# Mutating a minibinder against a DUF3703 domain-containing protein

The starting design was a 91-residue minibinder that lay against a largely helical surface of its target, a DUF3703 domain-containing protein from Pseudomonadota. Nothing was tested at the bench: all structures and binding effects are computed predictions.

Target sequence: MQPSLSQIYVSSLDQARQHYARGAWTEALRALEWAHIAGQASFPRHAHVHWWMLKAAWRLRDAREVLGQLWRLLLTPLGHLSGRLPRGNTGRAAVNPFRPMPLPADWPVVDAAPRHQG

Starting binder sequence: NDKKDELKEIIKDMAKIRLKYLVKVIKNEDIVVEDYDGDNDDDFFLFLDEDDDDDDDLFDFDDDDDKELLKLAVKLMMLMVDDQLDKLFKK

Predicted complex (target, then binder):
Amino acid sequence: MQPSLSQIYVSSLDQARQHYARGAWTEALRALEWAHIAGQASFPRHAHVHWWMLKAAWRLRDAREVLGQLWRLLLTPLGHLSGRLPRGNTGRAAVNPFRPMPLPADWPVVDAAPRHQG
Amino acid sequence: NDKKDELKEIIKDMAKIRLKYLVKVIKNEDIVVEDYDGDNDDDFFLFLDEDDDDDDDLFDFDDDDDKELLKLAVKLMMLMVDDQLDKLFKK
């Protein structure tokens, strides 16, 4: 069964929350990259990913990531108002927020939409 | 100068409104885990004018560390906006 983008987002966010709770903040950030790619088209999901990235970065004491996530939170409303959100962007501080990126090599084949079962 | 300062304050007030909205979105975990098709930009518009006359509870989280971090983040983001506006209107 091929997952939808929503299923990838929910699973990746749940994994990130589990990693965060056990103190594995680097792993949380990696899971959040997937959640960002899958969920960035939805403003609430997009904003939540950056909040979790900020929390993990704060725990890691990674000042560059913290500052980058602050910028990402500021830019999220503007990105949705403009209607342009770069496909494949991981959301990390080191990544240009406006640049499309290739999907991860292990990204699953995504079910684009439910089909009529008529 | 007075017009530039007035425009800067209007933009800052708009940024405050959008940051309050962002905080409300971050606090609402049910909306982010709900599986809905068509992830559309209209959700952003639906949350722009929340009826909330008392914002003392805006940062009320179950986790005190999360509450303090979000408060700091909002303050820092407003400082970043102010800095960018000063640079923008210098040119």
């Amino acid at each position: 069964m091929q997952p939808s983008l929503s299923q990838i987002y929910v699973s990746s966010l749940d994994q990130a929350r589990q990693h965060y709770a056990r103190g594995a903040w680097t792993e949380a950030l990696r899971a959040l990259e997937w959640a960002h790619i899958a969920g960035q088209a939805s403003f609430p999901r997009h904003a939540h990913v950056h909040w979790w990235m900020l929390k993990a970065a704060w725990r890691l004491r990674d000042a560059r990531e913290v500052l980058g996530q602050l910028w990402r939170l500021l830019l999220t409303p503007l990105g949705h108002l403009s209607g342009r959100l770069p496909r494949g962007n991981t959301g990390r501080a080191a990544v240009n927020p406006f640049r499309p990126m290739p999907l991860p090599a292990d990204w699953p084949v995504v079910d684009a939409a439910p089909r009529h079962q008529g | 100068n007075d017009k530039k300062d007035e425009l800067k304050e209007i933009i800052k007030d708009m940024a405050k409104i959008r940051l309050k909205y962002l905080v409300k979105v971050i606090k609402n975990e049910d909306i982010v885990v709900e599986d809905y098709d068509g992830d559309n930009d209209d959700d952003f518009f639906l949350f722009l004018d929340e009826d909330d006359d008392d914002d003392d509870d805006l940062f009320d989280f179950d986790d005190d560390d999360d509450k303090e971090l979000l408060k700091l983040a909002v303050k820092l983001m407003m400082l970043m906006v102010d800095d960018q506006l000063d640079k923008l209107f210098k040119k």

The binder's first helix rested against target Phe43, Pro44, Trp51 and Leu73. Its short second helix and the following loop made polar contacts with target Ser6, Arg17 and Arg45. Its fourth helix formed salt bridges with target Lys55 and Arg59 and covered a hydrophobic stretch including target Trp51, Trp58, Leu70, Trp71 and Leu74.

All mutations below are in the binder. Each design was made from, and compared with, the parent sequence, meaning the best found up to that point.

## Ile26Tyr+Glu29Gln+Val32Gln+Phe44Val

Carrying these mutations, the modelled complex appeared far less stable than that of the parent sequence. No reliable pose emerged, so the new contacts are unknown. Previously, binder Ile26 had met target Trp51, Val32 had met target Arg45 and His48, and Phe44 had met target Phe43. Glutamine also lacks the charge behind Glu29's salt bridge to target Arg17.

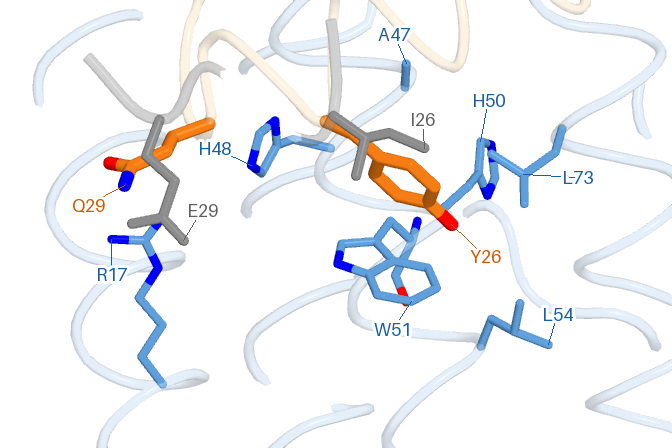
Ile26Tyr and Glu29Gln overlaid on the parent pose, with old side chains gray, new ones orange, and target residues including Arg17 and Trp51 blue. Here and below, any dashes link polar atoms that lie close in one sampled model; some don't hold up in repeat predictions, and the text doesn't count them.

## Leu22Lys+Val25Leu+Val32Leu+Asp37Glu

With this set, the predicted complex seemed much more loosely bound, and the binder could not be placed with confidence. Binder Leu22 had lain against target Leu73, and Val25 against target Phe43 and Pro44. Introducing a charged lysine into such nonpolar surroundings is one plausible cause.

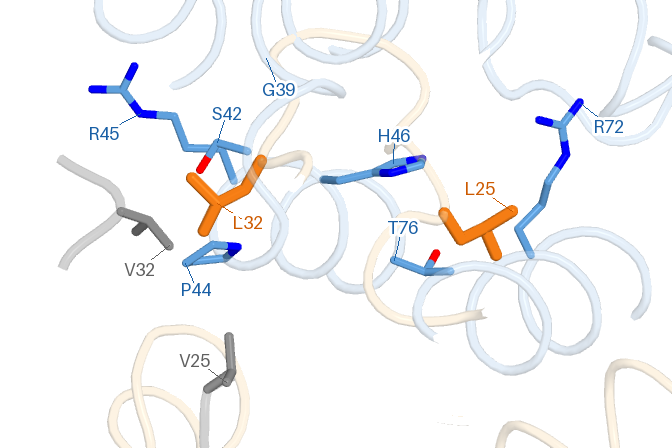
Val32Leu and Val25Leu overlaid on the parent pose, with target Pro44 and Arg45.

## Ile26Leu+Val32Ala+Glu34Lys+Leu76Val

Edited this way, the binder was expected to bind about as strongly as before. Binder Leu26 contacted target Ala47, His48 and Trp51, while Val25 took over the backbone hydrogen bond to target His48. Binder Ala32 still reached target Arg45, and Val76 still met target Leu70. Lys34 lost its predecessor's backbone hydrogen bond to target Arg45, a loss apparently tolerated here.

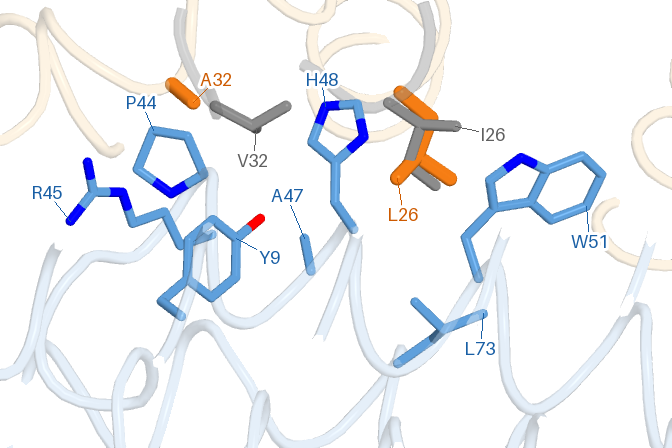
Val32Ala and Ile26Leu with target Arg45, His48 and Trp51.

## Val32Ala+Leu88Ile

The complex carrying this pair was computed to be about as stable as the parent complex. Binder Ala32 gave up nonpolar contact with target Arg45 and His48 but kept its hydrogen bond to Arg45, which uses the backbone and needs no particular side chain. Binder position 88 stayed off the interface.

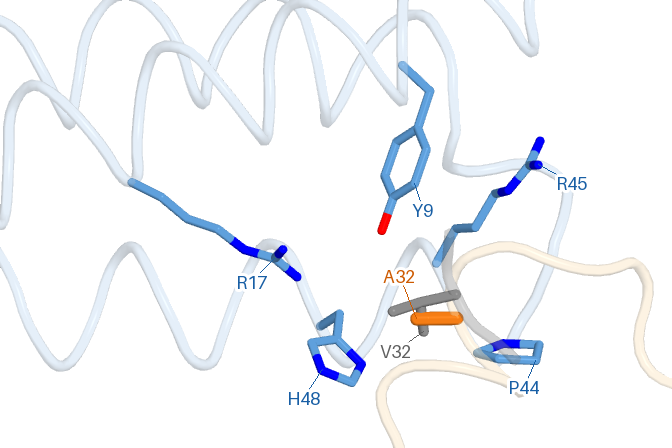
Val32Ala with target Arg45 and His48.

## Tyr21Pro+Asp39Ala+Asp66Gly+Ala73Gly

With these mutations, the modelled complex seemed far more loosely bound and had no dependable pose. The side chains removed included binder Tyr21, which had met target Phe43, and Asp66, which had paired with target Lys55. Proline and glycine also tend to destabilize helices, so the binder's fold may have suffered.

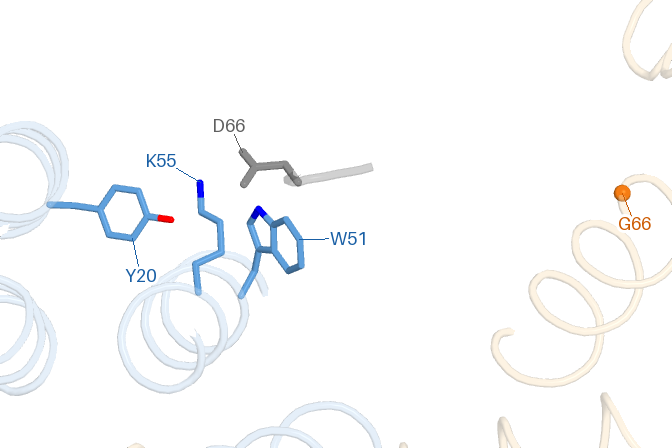
Asp66Gly overlaid on the parent pose, with target Trp51 and Lys55.

## Asp37Glu+Leu70Met

This pair was predicted to make the binder bind more strongly, and the design became the parent sequence. Binder Met70 rested against target Trp51, as leucine had, and Glu37 newly grazed target Pro114 and Gln117. Binder Ile26 gained contact with target Ala47. Flexible methionine may fit the indole ring better, but the two mutations' contributions were not separated.

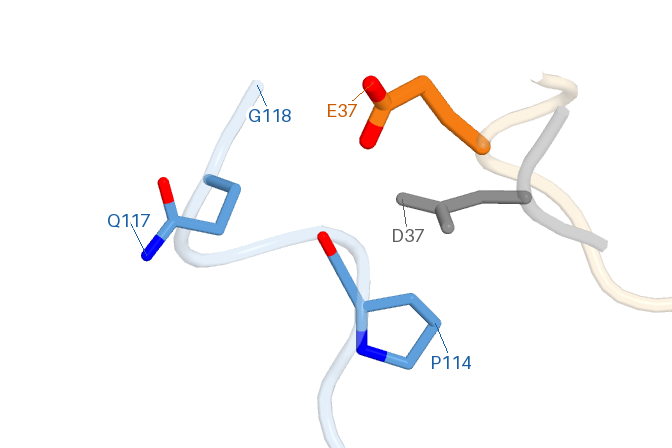
Asp37Glu with target Pro114 and Gln117.

## Glu34Lys+Glu37Ala+Ala73Val+Val81Tyr

With these changes, the computed complex appeared much less stable. Binder Val73 pressed against target Leu54 and Leu70, which alanine had only brushed, but positions 34, 37 and 81 lost their contacts. The first helix also lost contact with target Phe43, Ala47 and Leu73, suggesting that extra bulk in the fourth helix had disturbed its seating.

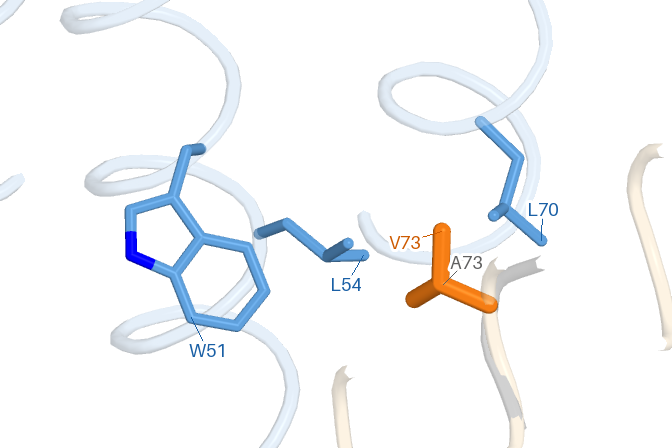
Ala73Val with target Trp51, Leu54 and Leu70.

## Leu22Phe+Ile26Leu+Val32Leu+Met77Ile

The predicted complex seemed more loosely bound with this combination. Binder Phe22 extended to target Phe43 and Ala47, and Leu26 kept the earlier contacts. However, binder Leu32 left target Tyr9, Arg45 and His48 for Leu13, and Ile77 no longer reached target Leu74. Binder Val25 also lost target Phe43, perhaps displaced by the new ring.

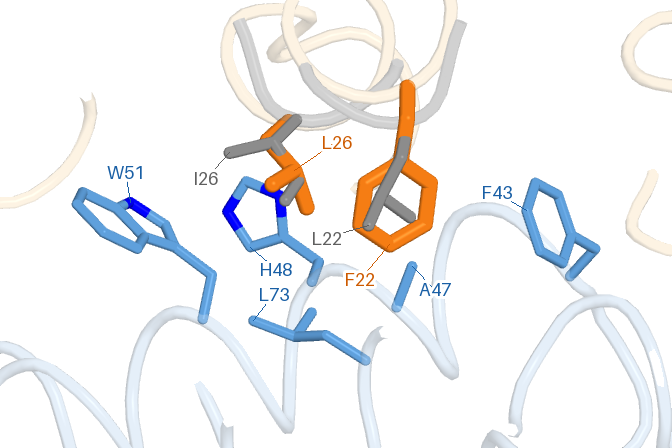
Ile26Leu and Leu22Phe with target Phe43, Ala47, His48 and Trp51.

## Glu37Val+Ala73Leu

So mutated, the binder was expected to bind far less strongly. Binder Val37 made no lasting contact, while Leu73 lay against target Leu70 and Leu73. Binder Ile26 lost target Ala47, and Met80 lost target Leu67. Again, a larger residue at binder position 73 gained contacts locally while others disappeared, as a wedge might cause.

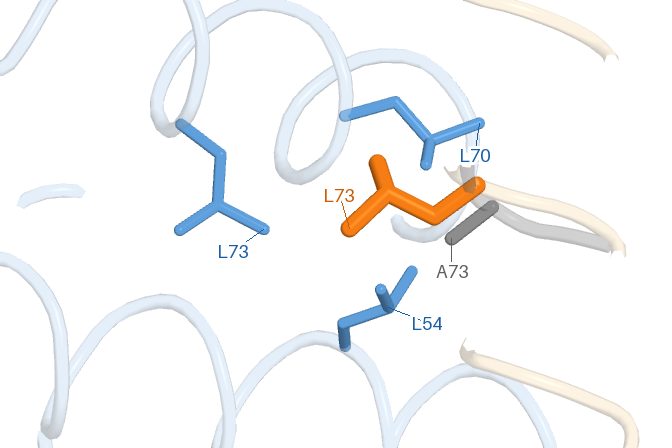
Ala73Leu with target Leu54, Leu70 and Leu73.

## Glu34Asp+Ala73Tyr

Carrying this pair, the modelled complex appeared far less stable. Binder Asp34 only skimmed target Arg45, and Tyr73 met target Leu73. Binder Asp63 gained a salt bridge to target Arg59, but Leu22, Val25 and Leu72 lost target Leu73, Phe43 and Trp58, respectively. The ring was probably too large for the space.

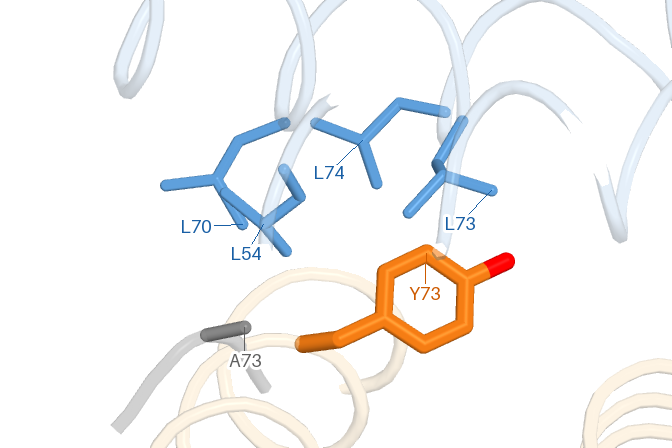
Ala73Tyr with target Leu54, Leu70, Leu73 and Leu74.

## Lys12Arg+Arg18Ala+Asp30Glu+Leu76Val

With these mutations, the computed complex seemed more tightly bound, and all were carried into a new parent sequence. Only binder Val76 steadily touched the target, at Leu70, as leucine had. Elsewhere, binder Asp43 gained a hydrogen bond to target Ser42 and contact with Pro44, while Val32 lost its bond to target Arg45. The mutated residues' own contacts did not explain the improvement.

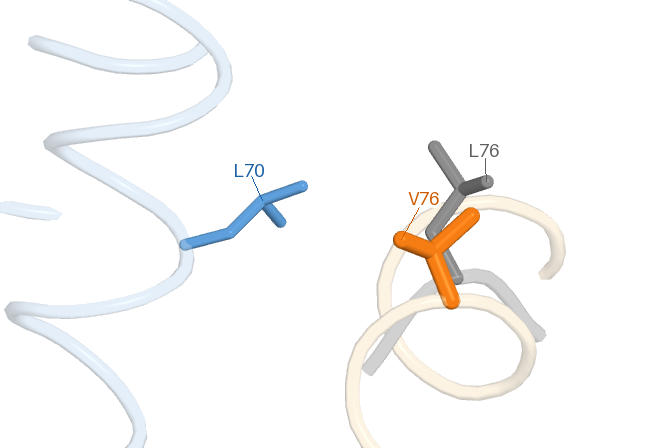
Leu76Val with target Leu70.

## Ile31Glu+Tyr36Leu+Asp41Glu+Phe45Tyr

This design was predicted to bind about as strongly as the parent sequence, although its pose shifted. None of the new side chains held a contact. Binder position 36 lost its backbone hydrogen bond to target Arg45, and Glu29 its salt bridge to target Arg17. A new hydrogen bond from binder Glu30 to target His48 may have helped compensate.

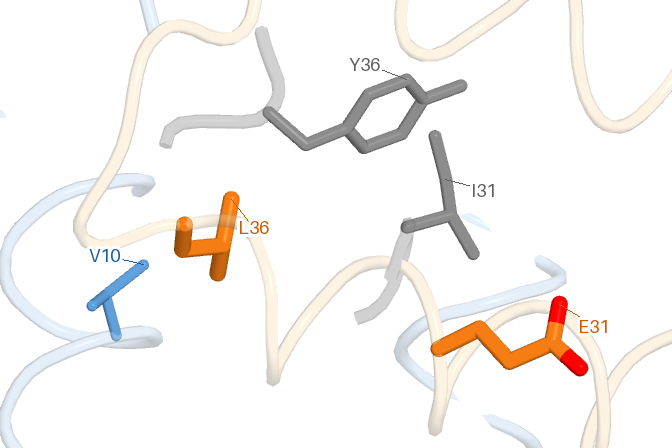
Tyr36Leu and Ile31Glu with target Val10, the parent binder overlaid on the new pose.

## Lys27Ala+Val32Ala

Bearing these alanines, the modelled complex appeared about as stable as before. Binder position 27 remained off the interface. Ala32 kept target His48 but relinquished Tyr9, Pro44 and Arg45, and binder Glu29 again lost its salt bridge to target Arg17. These contacts therefore seemed dispensable.

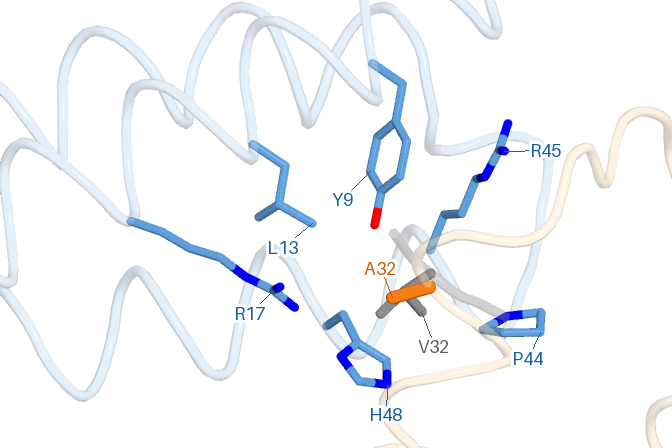
Val32Ala with target Tyr9, Pro44, Arg45 and His48.

## Leu19Lys+Leu22Ile+Glu37Pro+Phe45Trp

With this set, the predicted complex seemed much more loosely bound, and the binder moved. Binder Lys19 lost leucine's contact with target Leu74, and Ile22 exchanged target Phe43 for Pro77 while keeping Leu73. Binder Pro37 and Trp45 made no stable contacts, and Tyr21 also left target Phe43. The charge and altered branching may have unseated the first helix.

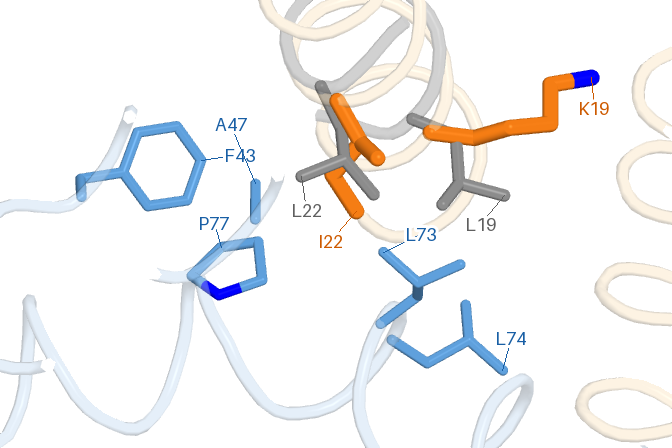
Leu22Ile and Leu19Lys with target Phe43, Leu73, Leu74 and Pro77.

## Ala73Ile+Val81Tyr

This pair was expected to weaken binding greatly. Binder Ile73 contacted target Trp51, Leu54 and Leu70, yet Tyr81 lost valine's contact with target Leu74. Binder Leu19 also lost target Leu74, and Val76 lost target Leu70. Crowding was again a likely explanation, though either mutation could have contributed.

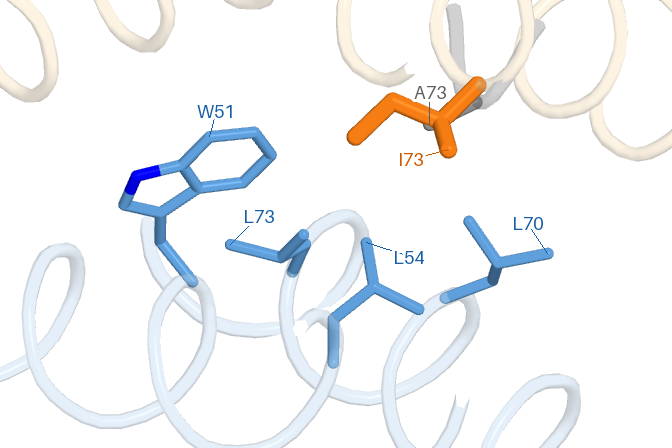
Ala73Ile with target Trp51, Leu54 and Leu70.

## Asp35Glu+Asp43Gly

Carrying these mutations, the computed complex appeared about as stable as the parent complex. Binder Glu35 lost the hydrogen bond to target Ser6, and Gly43 lost those to target Ser42 and Phe43. New backbone bonds from binder Asp42 to target Phe43, and from Val32 to target Arg45, may have offset these losses.

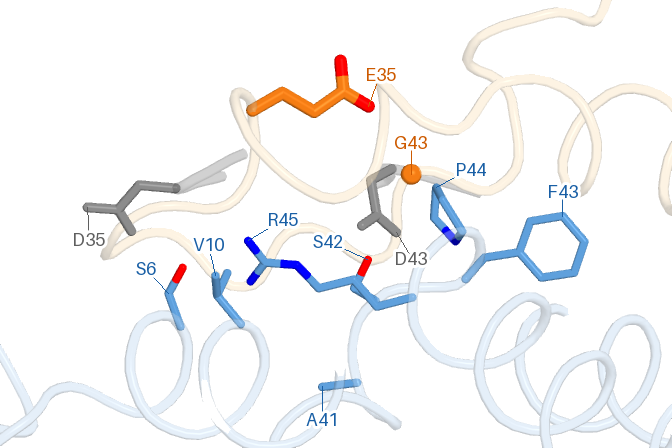
Asp43Gly and Asp35Glu with target Ser6, Ser42, Phe43 and Pro44.

## The final design

The best design carried Lys12Arg+Arg18Ala+Asp30Glu+Asp37Glu+Leu70Met+Leu76Val. It was predicted to bind far better than the starting design, through a confidently modelled interface.

Final binder sequence: NDKKDELKEIIRDMAKIALKYLVKVIKNEEIVVEDYEGDNDDDFFLFLDEDDDDDDDLFDFDDDDDKELMKLAVKVMMLMVDDQLDKLFKK

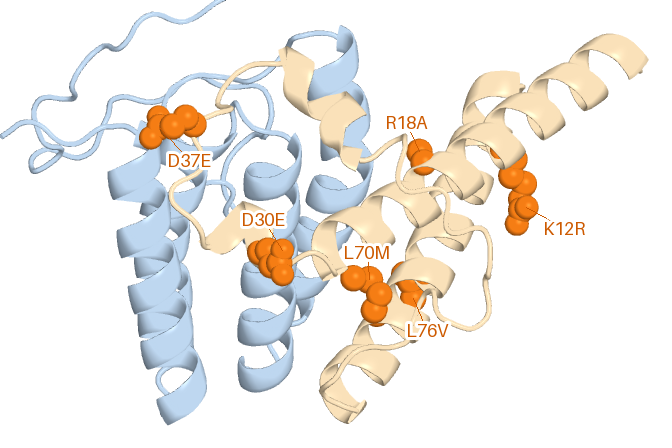
The final complex, with the target pale blue, the binder pale orange and the mutated side chains as orange spheres.

## What the target wants from a binder

The predictions favored a closely fitted hydrophobic interface. Binder Leu19, Tyr21, Leu22, Val25, Ile26 and Phe44 supplied nonpolar surface for target Phe43, Pro44, Trp51, Leu73 and Leu74. On the fourth helix, Leu69, Met70 and Leu72 covered target Trp51 and Trp58, while Val76, Met77, Met80 and Val81 covered the patch around target Leu70 and Leu74. Acidic binder residues at 65 and 66 complemented target Arg59 and Lys55.

Binder position 73 appeared to need alanine. Every design with a larger residue or glycine there fared far worse, although each carried other mutations. The predictions also disfavored designs with lysine at binder position 19 or 22, tyrosine at 81, or proline and glycine in the long helices. Polar contacts from binder positions 29, 34, 35 and 43 seemed negotiable, and position 32 tolerated alanine. Overall, the models favored preserving the fit of both long helices over enlarging side chains to gain local contacts.